Scientist: The target is RNA polymerase subunit sigma-70 from Lactobacillaceae, possibly a single domain of it.

Target sequence: MSLLPELDEVKTIEKVKCFFEKEFPTLQNMAHTAFVDIKSPVISGMPVSHSADNGAETKVTLHAYAKDILGKVIKACGGLDSKHRQILEMKYFKKLTWYEIGELTGYGRSRGSEILNEAFLQFAWAFADIDDFRVFKFGQRDDTRRTQVRLY

Starting minibinder: DEEEKIEEMARQLKQEFEEILEKESDPEKALEQMDKVFPEYLKGLDKKTRKRFFKSLLNLPNSSLLIRIIILALIASNGDFEDEEELEEFAKQ

A model of the two together, with the target as the first chain:
Amino acid sequence: MSLLPELDEVKTIEKVKCFFEKEFPTLQNMAHTAFVDIKSPVISGMPVSHSADNGAETKVTLHAYAKDILGKVIKACGGLDSKHRQILEMKYFKKLTWYEIGELTGYGRSRGSEILNEAFLQFAWAFADIDDFRVFKFGQRDDTRRTQVRLY
Amino acid sequence: DEEEKIEEMARQLKQEFEEILEKESDPEKALEQMDKVFPEYLKGLDKKTRKRFFKSLLNLPNSSLLIRIIILALIASNGDFEDEEELEEFAKQ
């Protein structure tokens, strides 16, 4: 009998890595995209609840949500240990190659990758109230399927 | 029954959005496609059924964070919410 479940570190790392590799670039793009021509062919005075021109409003709203989430990702990264935060930020915010990271830090790819995996574990705990990437071993079947709607 | 049909519609919409994101690398073009698909799911639904559908979408298991914010943005743009506070209260339930 266990009162506290043990973390499955391998699966947790895989989920966080998948987020930073597959979702984060799109999230950054949406957060940084400027919609400079919001007033393109909108029929002035049309209620926004109709679908005739909701596309521009959806883009503005999504941009705002993406900026909010990006801010929360940045806040979670700020809670990591300095070494771990720096490697993660170099890899995914600055988009540096492992060669460039090695030139700046002196870490080889193998050691840098180990530090990055440790950063993913720290991130999973720091970001859990927004989206919970943690996977627990043994006896936690119900908690691993829960929908994460922390945005509201 | 009606609740099962609403849940099936929500799963179908999520799957269609996932396919769009898989095939379209440009986020703005992907969103444009989703904007055309989303209203089709709303056709013929009365106000109460739309809210049940929105709730089902927000509660779908195993949805990526990206899918969830896209769905929320579409609900905000197509729903009859007066302000952000009303939408937030709806989404919390």
């Amino acid at each position: 009998m266990s009162l506290l479940p043990e973390l499955d570190e391998v699966k947790t790392i895989e989920k966080v890595k998948c987020f930073f590799e597959k979702e984060f670039p799109t999230l950054q793009n949406m957060a940084h995209t400027a919609f400079v021509d919001i007033k393109s062919p909108v029929i002035s005075g049309m209620p926004v609840s109709h679908s005739a021109d909701n596309g521009a409003e959806t883009k503005v709203t999504l941009h705002a949500y993406a900026k909010d989430i990006l801010g929360k990702v940045i806040k979670a990264c700020g809670g990591l240990d300095s070494k771990h935060r720096q490697i993660l930020e170099m890899k995914y915010f600055k988009k540096l190659t492992w060669y460039e990271i090695g030139e700046l830090t002196g870490y080889g790819r193998s050691r840098g990758s180990e530090i990055l995996n440790e950063a993913f574990l720290q991130f999973a705990w720091a970001f859990a109230d927004i989206d919970d990437f943690r996977v627990f071993k043994f006896g936690q079947r119900d908690d691993t399927r829960r929908t994460q709607v922390r945005l509201y | 029954d009606e609740e099962e049909k609403i849940e099936e519609m929500a799963r179908q919409l999520k799957q269609e959005f996932e396919e769009i994101l898989e095939k379209e690398s440009d986020p703005e073009k992907a969103l444009e496609q989703m904007d055309k698909v989303f209203p089709e799911y709303l056709k013929g639904l009365d106000k109460k059924t739309r809210k049940r559908f929105f709730k089902s979408l927000l509660n779908l298991p195993n949805s990526s964070l990206l899918i969830r914010i896209i769905i929320l943005a579409l609900i905000a743009s197509n729903g009859d919410f007066e302000d952000e506070e009303e939408l937030e209260e709806f989404a919390k339930q």

Colleague: The structures and binding outcomes here all come from computational predictions, not measurements.

Scientist: What happens with binder Leu60 to Phe and Leu66 to Arg?

Colleague: Leu60, in a loop, has no steady contact. Leu66, in helix 4, lies against target Thr26 and Met30, with a backbone hydrogen bond to Glu23. Predicted affinity is far lower. The binder cannot be placed reliably, so contacts offer no explanation.

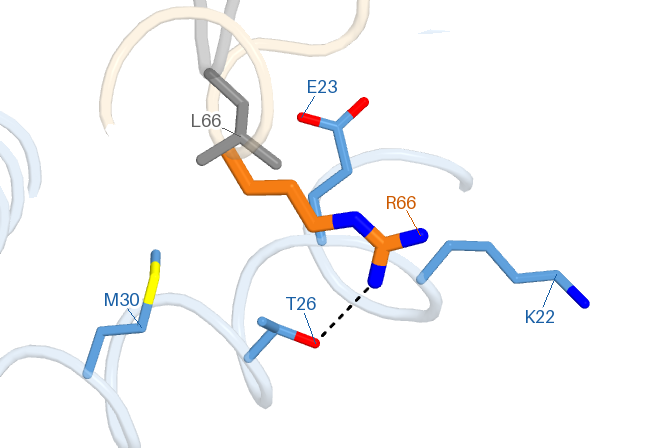
Binder Leu66 to Arg near target Glu23, Thr26 and Met30, with the old side chain gray, the new orange and target residues blue. In every panel, a dashed line is a polar contact in that particular model; a bond that most other predictions lack is treated as absent in the text.

Scientist: And binder Asp35 to His with Leu66 to His?

Colleague: Asp35, in helix 2, hydrogen-bonds to target Thr58; Leu66 sits as before. The pair scores far below the start. His35 keeps its bond, but His66 loses target Met30 and the backbone bond to Glu23. A polar ring may fit poorly there.

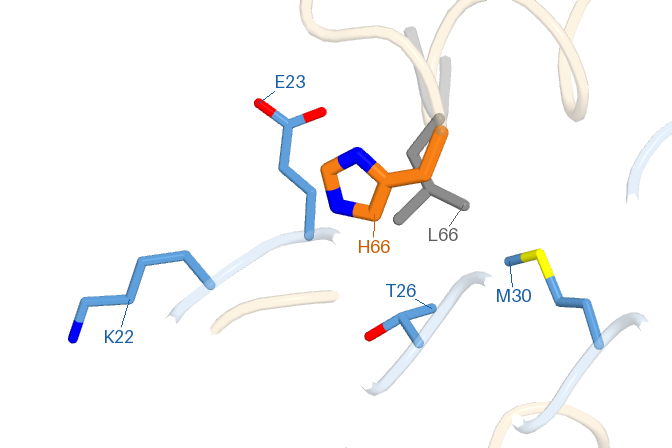
Binder Leu66 to His near target Glu23, Thr26 and Met30.

Scientist: How about binder Leu60 to Trp and Leu87 to Met?

Colleague: Leu60 has no regular partner, while Leu87, in helix 5, grazes target Tyr65 and Tyr152. The predicted effect is negative. Trp60 finds no partner, Met87 brushes only Tyr65, and binder Glu84 loses its hydrogen bond to that tyrosine. The cause remains unclear.

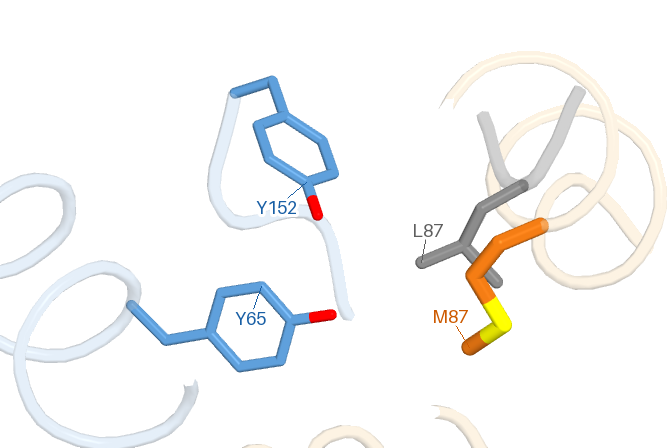
Binder Leu87 to Met near target Tyr65 and Tyr152.

Scientist: What of binder Leu65 to Met and Leu72 to Tyr?

Colleague: Both are in helix 4. Leu65 touches target Ile69, Phe127 and Asp131, its backbone bonding to Glu23; Leu72 meets target Tyr65 and Tyr152. Predicted affinity is much lower. Yet those contacts persist, and Met65 adds target Phe19 and Leu151, so contacts don't explain the drop.

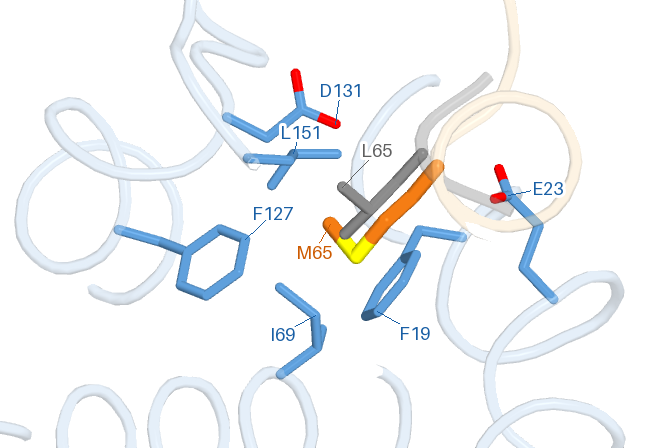
Binder Leu65 to Met near target Phe19, Ile69, Phe127 and Leu151.

Scientist: Suppose binder Glu28 to Ser accompanies Leu72 to Trp?

Colleague: Glu28, in helix 2, has no lasting contact here, and Leu72 rests on those target tyrosines. This scores well below the start. Ser28 reaches target Phe35, while Trp72 hydrogen-bonds to Tyr65 but loses Tyr152. Large rings at 72 may be awkward, though neither round isolates that.

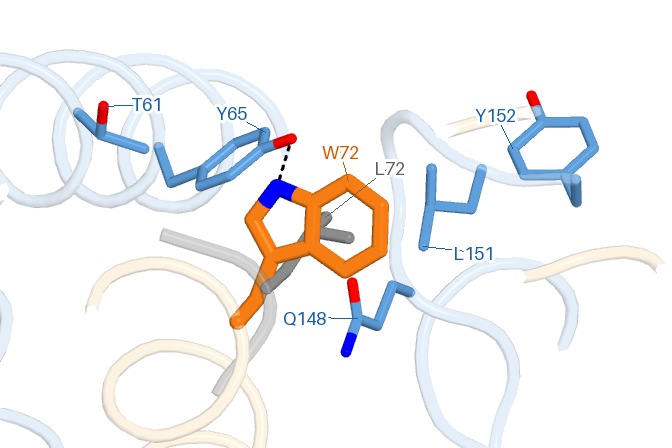
Binder Leu72 to Trp near target Tyr65, Leu151 and Tyr152.

Scientist: What follows from binder Pro61 to Lys and Leu74 to Ser?

Colleague: Pro61 is a loop residue without a steady partner; Leu74, in helix 4, leans on target Thr58. Predicted affinity is lower. Lys61 approaches target Arg145, and Ser74 hardly reaches Thr58. Charge repulsion or lost packing could each contribute.

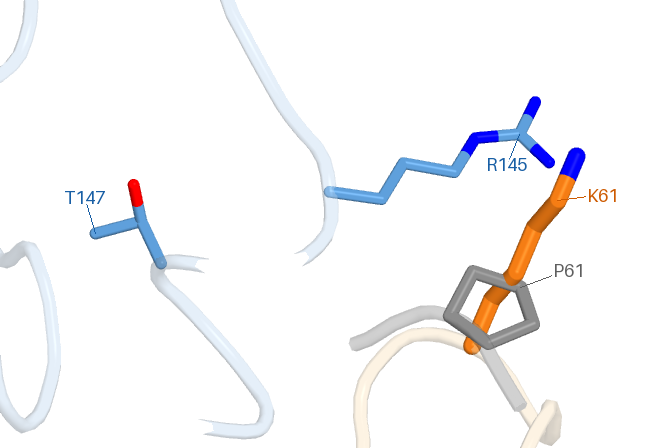
Binder Pro61 to Lys near target Arg145 and Thr147.

Scientist: And binder Asp80 to Ser with Leu87 to Met?

Colleague: Asp80, in a loop, makes no consistent contact, and Leu87 skims target Tyr65 and Tyr152. The predicted effect is negative. Ser80 gains nothing, and binder Glu84 again loses its bond to Tyr65. Recurrence points toward Met87, without proving it responsible.

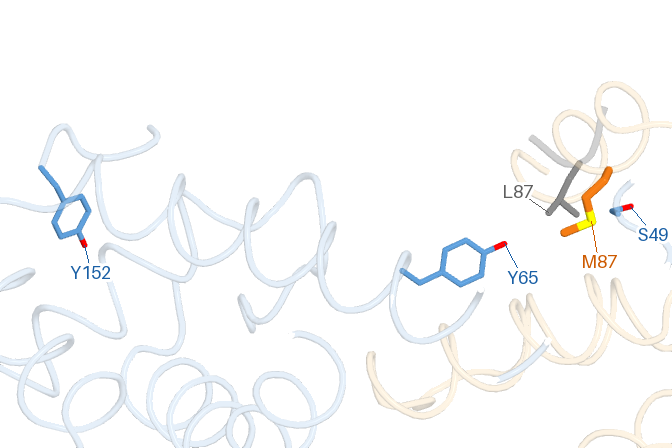
Binder Leu87 to Met near target Ser49, Tyr65 and Tyr152.

Scientist: How do binder Leu31 to Val and Ala76 to Lys fare?

Colleague: Leu31, in helix 2, contacts target Thr58, Lys59 and Leu62. Ala76, in helix 4, grazes target Thr61 and Tyr65. Predicted affinity is higher, and both replacements are carried forward. Val31 retains only Thr58, Lys76 lies against Thr61, and binder Ile69 gains target Tyr65. Lysine's longer reach or slight resettling around the smaller valine might help.

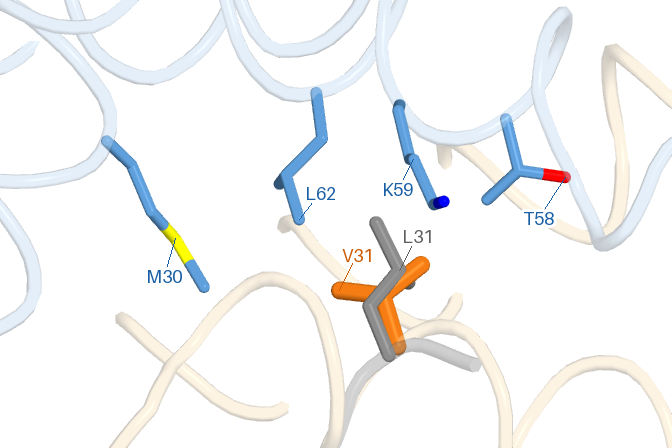
Binder Leu31 to Val near target Thr58, Lys59 and Leu62.

Scientist: On that design, what about binder Glu32 to Gln and Leu66 to Tyr?

Colleague: Glu32, in helix 2, forms a salt bridge with target Lys59. Leu66 still meets target Glu23, Thr26 and Met30. The pair scores far below the best design so far. Neutral Gln32 loses the bridge, and Tyr66 gives up Glu23 and Met30 while reaching target Leu62. Alongside arginine and histidine, this suggests limited room at 66.

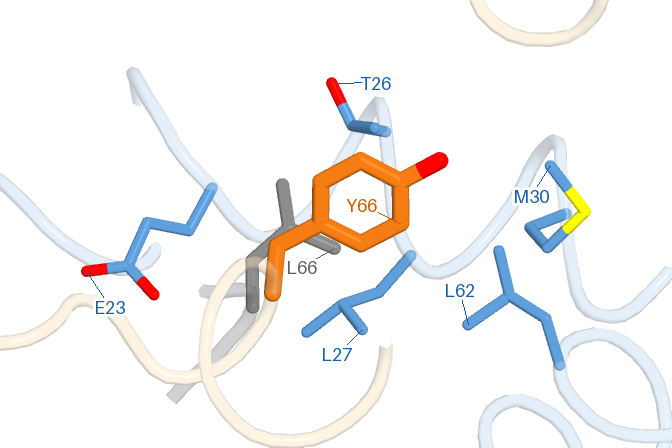
Binder Leu66 to Tyr near target Glu23, Thr26, Met30 and Leu62.

Scientist: And binder Leu65 to Thr with Glu85 to Lys?

Colleague: Leu65 nestles against target Ile69, Phe127 and Asp131; Glu85, in helix 5, has no steady partner. Predicted affinity comes out lower. Lys85 finds no partner either. Thr65 keeps the backbone bond to target Glu23 and hydrogen-bonds to Asp131, but sheds the hydrophobic contacts. Given the methionine result, leucine's shape may matter as well as its greasiness.

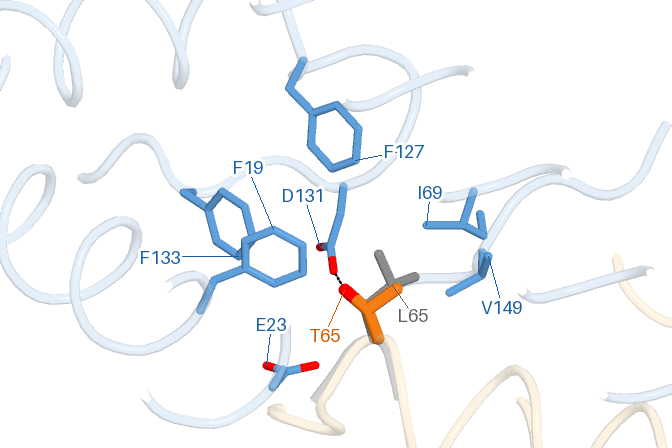
Binder Leu65 to Thr near target Glu23, Ile69, Phe127 and Asp131.

Scientist: What do binder Glu32 to Asp and Arg68 to Lys do?

Colleague: Glu32 pairs with target Lys59, and Arg68, in helix 4, with target Asp131. Predicted affinity is essentially unchanged, and neither is kept. Asp32 preserves its salt bridge, while Lys68 trades its bridge for contact with target Thr147. The Asp131 pairing therefore looks dispensable.

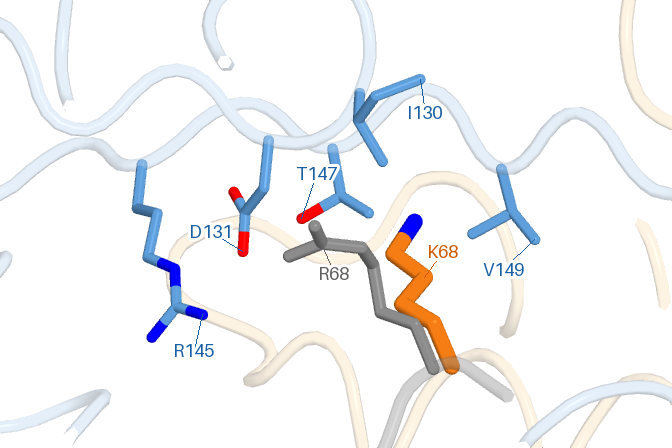
Binder Arg68 to Lys near target Asp131 and Thr147.

Scientist: How about binder Val31 to Tyr and Leu72 to Gln?

Colleague: Val31 touches target Thr58, and Leu72 now touches target Tyr65. This scores level with the best design so far, which stays. Tyr31 hydrogen-bonds to target Gly55's backbone, and Gln72 to Tyr65 and the backbone of Tyr152. However, binder Asp35 loses its bond to Thr58, and Lys76 leaves target Thr61. Gains and losses may cancel.

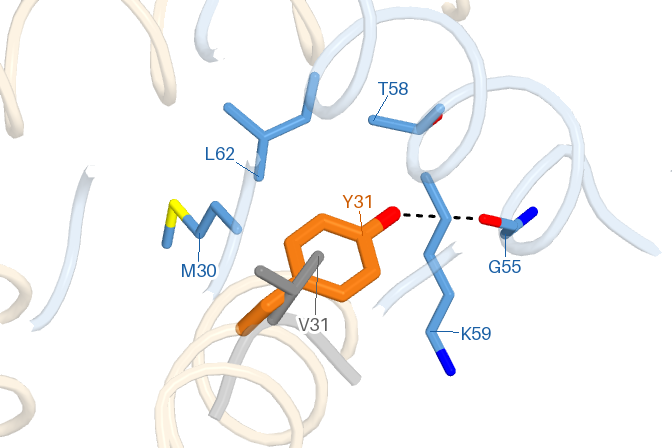
Binder Val31 to Tyr near target Gly55, Thr58, Lys59 and Leu62.

Scientist: And binder Glu28 to Ile with Ala73 to Gln?

Colleague: Glu28 now touches target Phe35 and forms a salt bridge with Lys59. Ala73, in helix 4, sits against target Thr61, Leu62 and Tyr65. The predicted effect is strongly negative. No trustworthy binding arrangement emerges. Glutamine may crowd alanine's space, and isoleucine cannot pair with lysine, but both explanations are conjecture.

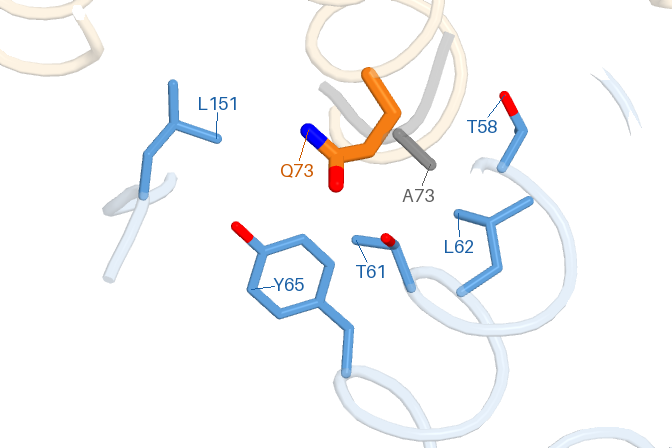
Binder Ala73 to Gln near target Thr61, Leu62 and Tyr65.

Scientist: What about binder Ile70 to Val and Glu84 to Ala?

Colleague: Ile70, in helix 4, contacts target Met30 and Leu62. Glu84, in helix 5, hydrogen-bonds to target Tyr65. The predicted effect is about neutral, and neither is adopted. Val70 keeps only Leu62, and Ala84 loses contact. That hydrogen bond seems optional, so its loss probably doesn't explain the Met87 rounds.

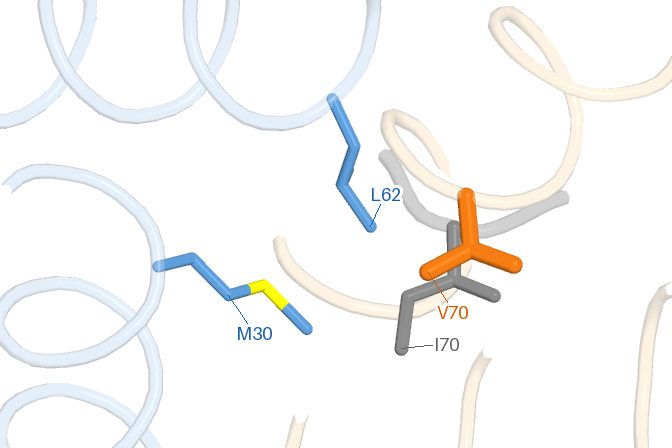
Binder Ile70 to Val near target Met30 and Leu62.

Scientist: And binder Leu21 to Tyr with Leu66 to Val?

Colleague: Leu21, in helix 1, has no stable contact. Leu66 touches target Thr26 and Met30, its backbone bonding to Glu23. The pair scores above the best design so far, and both are kept. Tyr21 lies against target Thr26, hydrogen-bonding to it and to Lys22's backbone. Val66 retains its backbone bond and meets target Glu23, Thr26 and Leu27, although binder Glu32 and Asp35 lose their polar links. Tyrosine's reach and valine's compactness plausibly suit this target helix, but their contributions aren't separated.

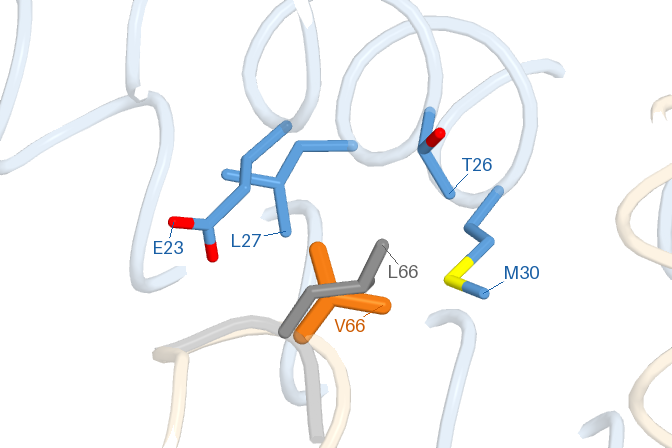
Binder Leu66 to Val near target Glu23, Thr26, Leu27 and Met30.

Scientist: Which design is best overall?

Colleague: That one, carrying Tyr21, Val31, Val66 and Lys76. Its predicted affinity is far higher than the start's, and its modelled interface is confident.

Final sequence: DEEEKIEEMARQLKQEFEEIYEKESDPEKAVEQMDKVFPEYLKGLDKKTRKRFFKSLLNLPNSSLVIRIIILALIKSNGDFEDEEELEEFAKQ

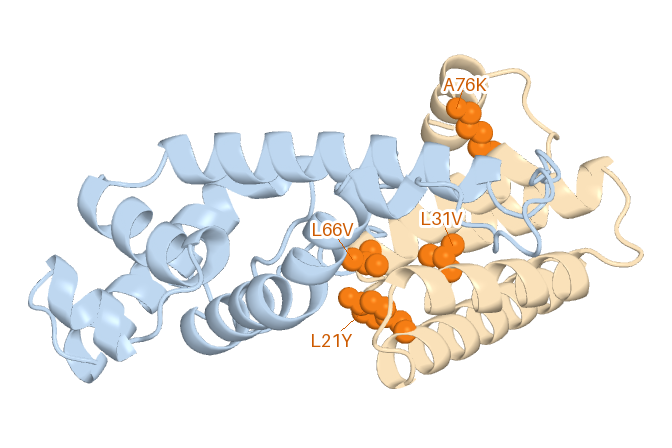
The final complex, target pale blue and binder pale orange, with side chains that differ from the start as orange spheres.

Scientist: So what does this target want from a binder?

Colleague: The predictions favor a largely hydrophobic face on binder helix 4: leucine at 65 against target Ile69 and Phe127, a compact aliphatic residue at 66, and backbone bonds from both to target Glu23. Binder Ile69, Ile70, small Ala73 and Leu74 cover the target surface formed by Met30, Thr58, Thr61, Leu62 and Tyr65, with Ser77 hydrogen-bonding to Thr58.

Around that core, they favor binder Tyr21 and Pro27 beside target Thr26, an acidic residue near target Lys59, and Val31 together with Lys76. Binder positions 31, 68, 70 and 84 appear to tolerate some change.

They disfavor rings or arginine at binder 66, large aromatics at 72, methionine or threonine at 65, glutamine at 73, serine at 74, methionine at 87 and positive charge near target Arg145. Every replacement came with a partner, so each of these preferences is an inference.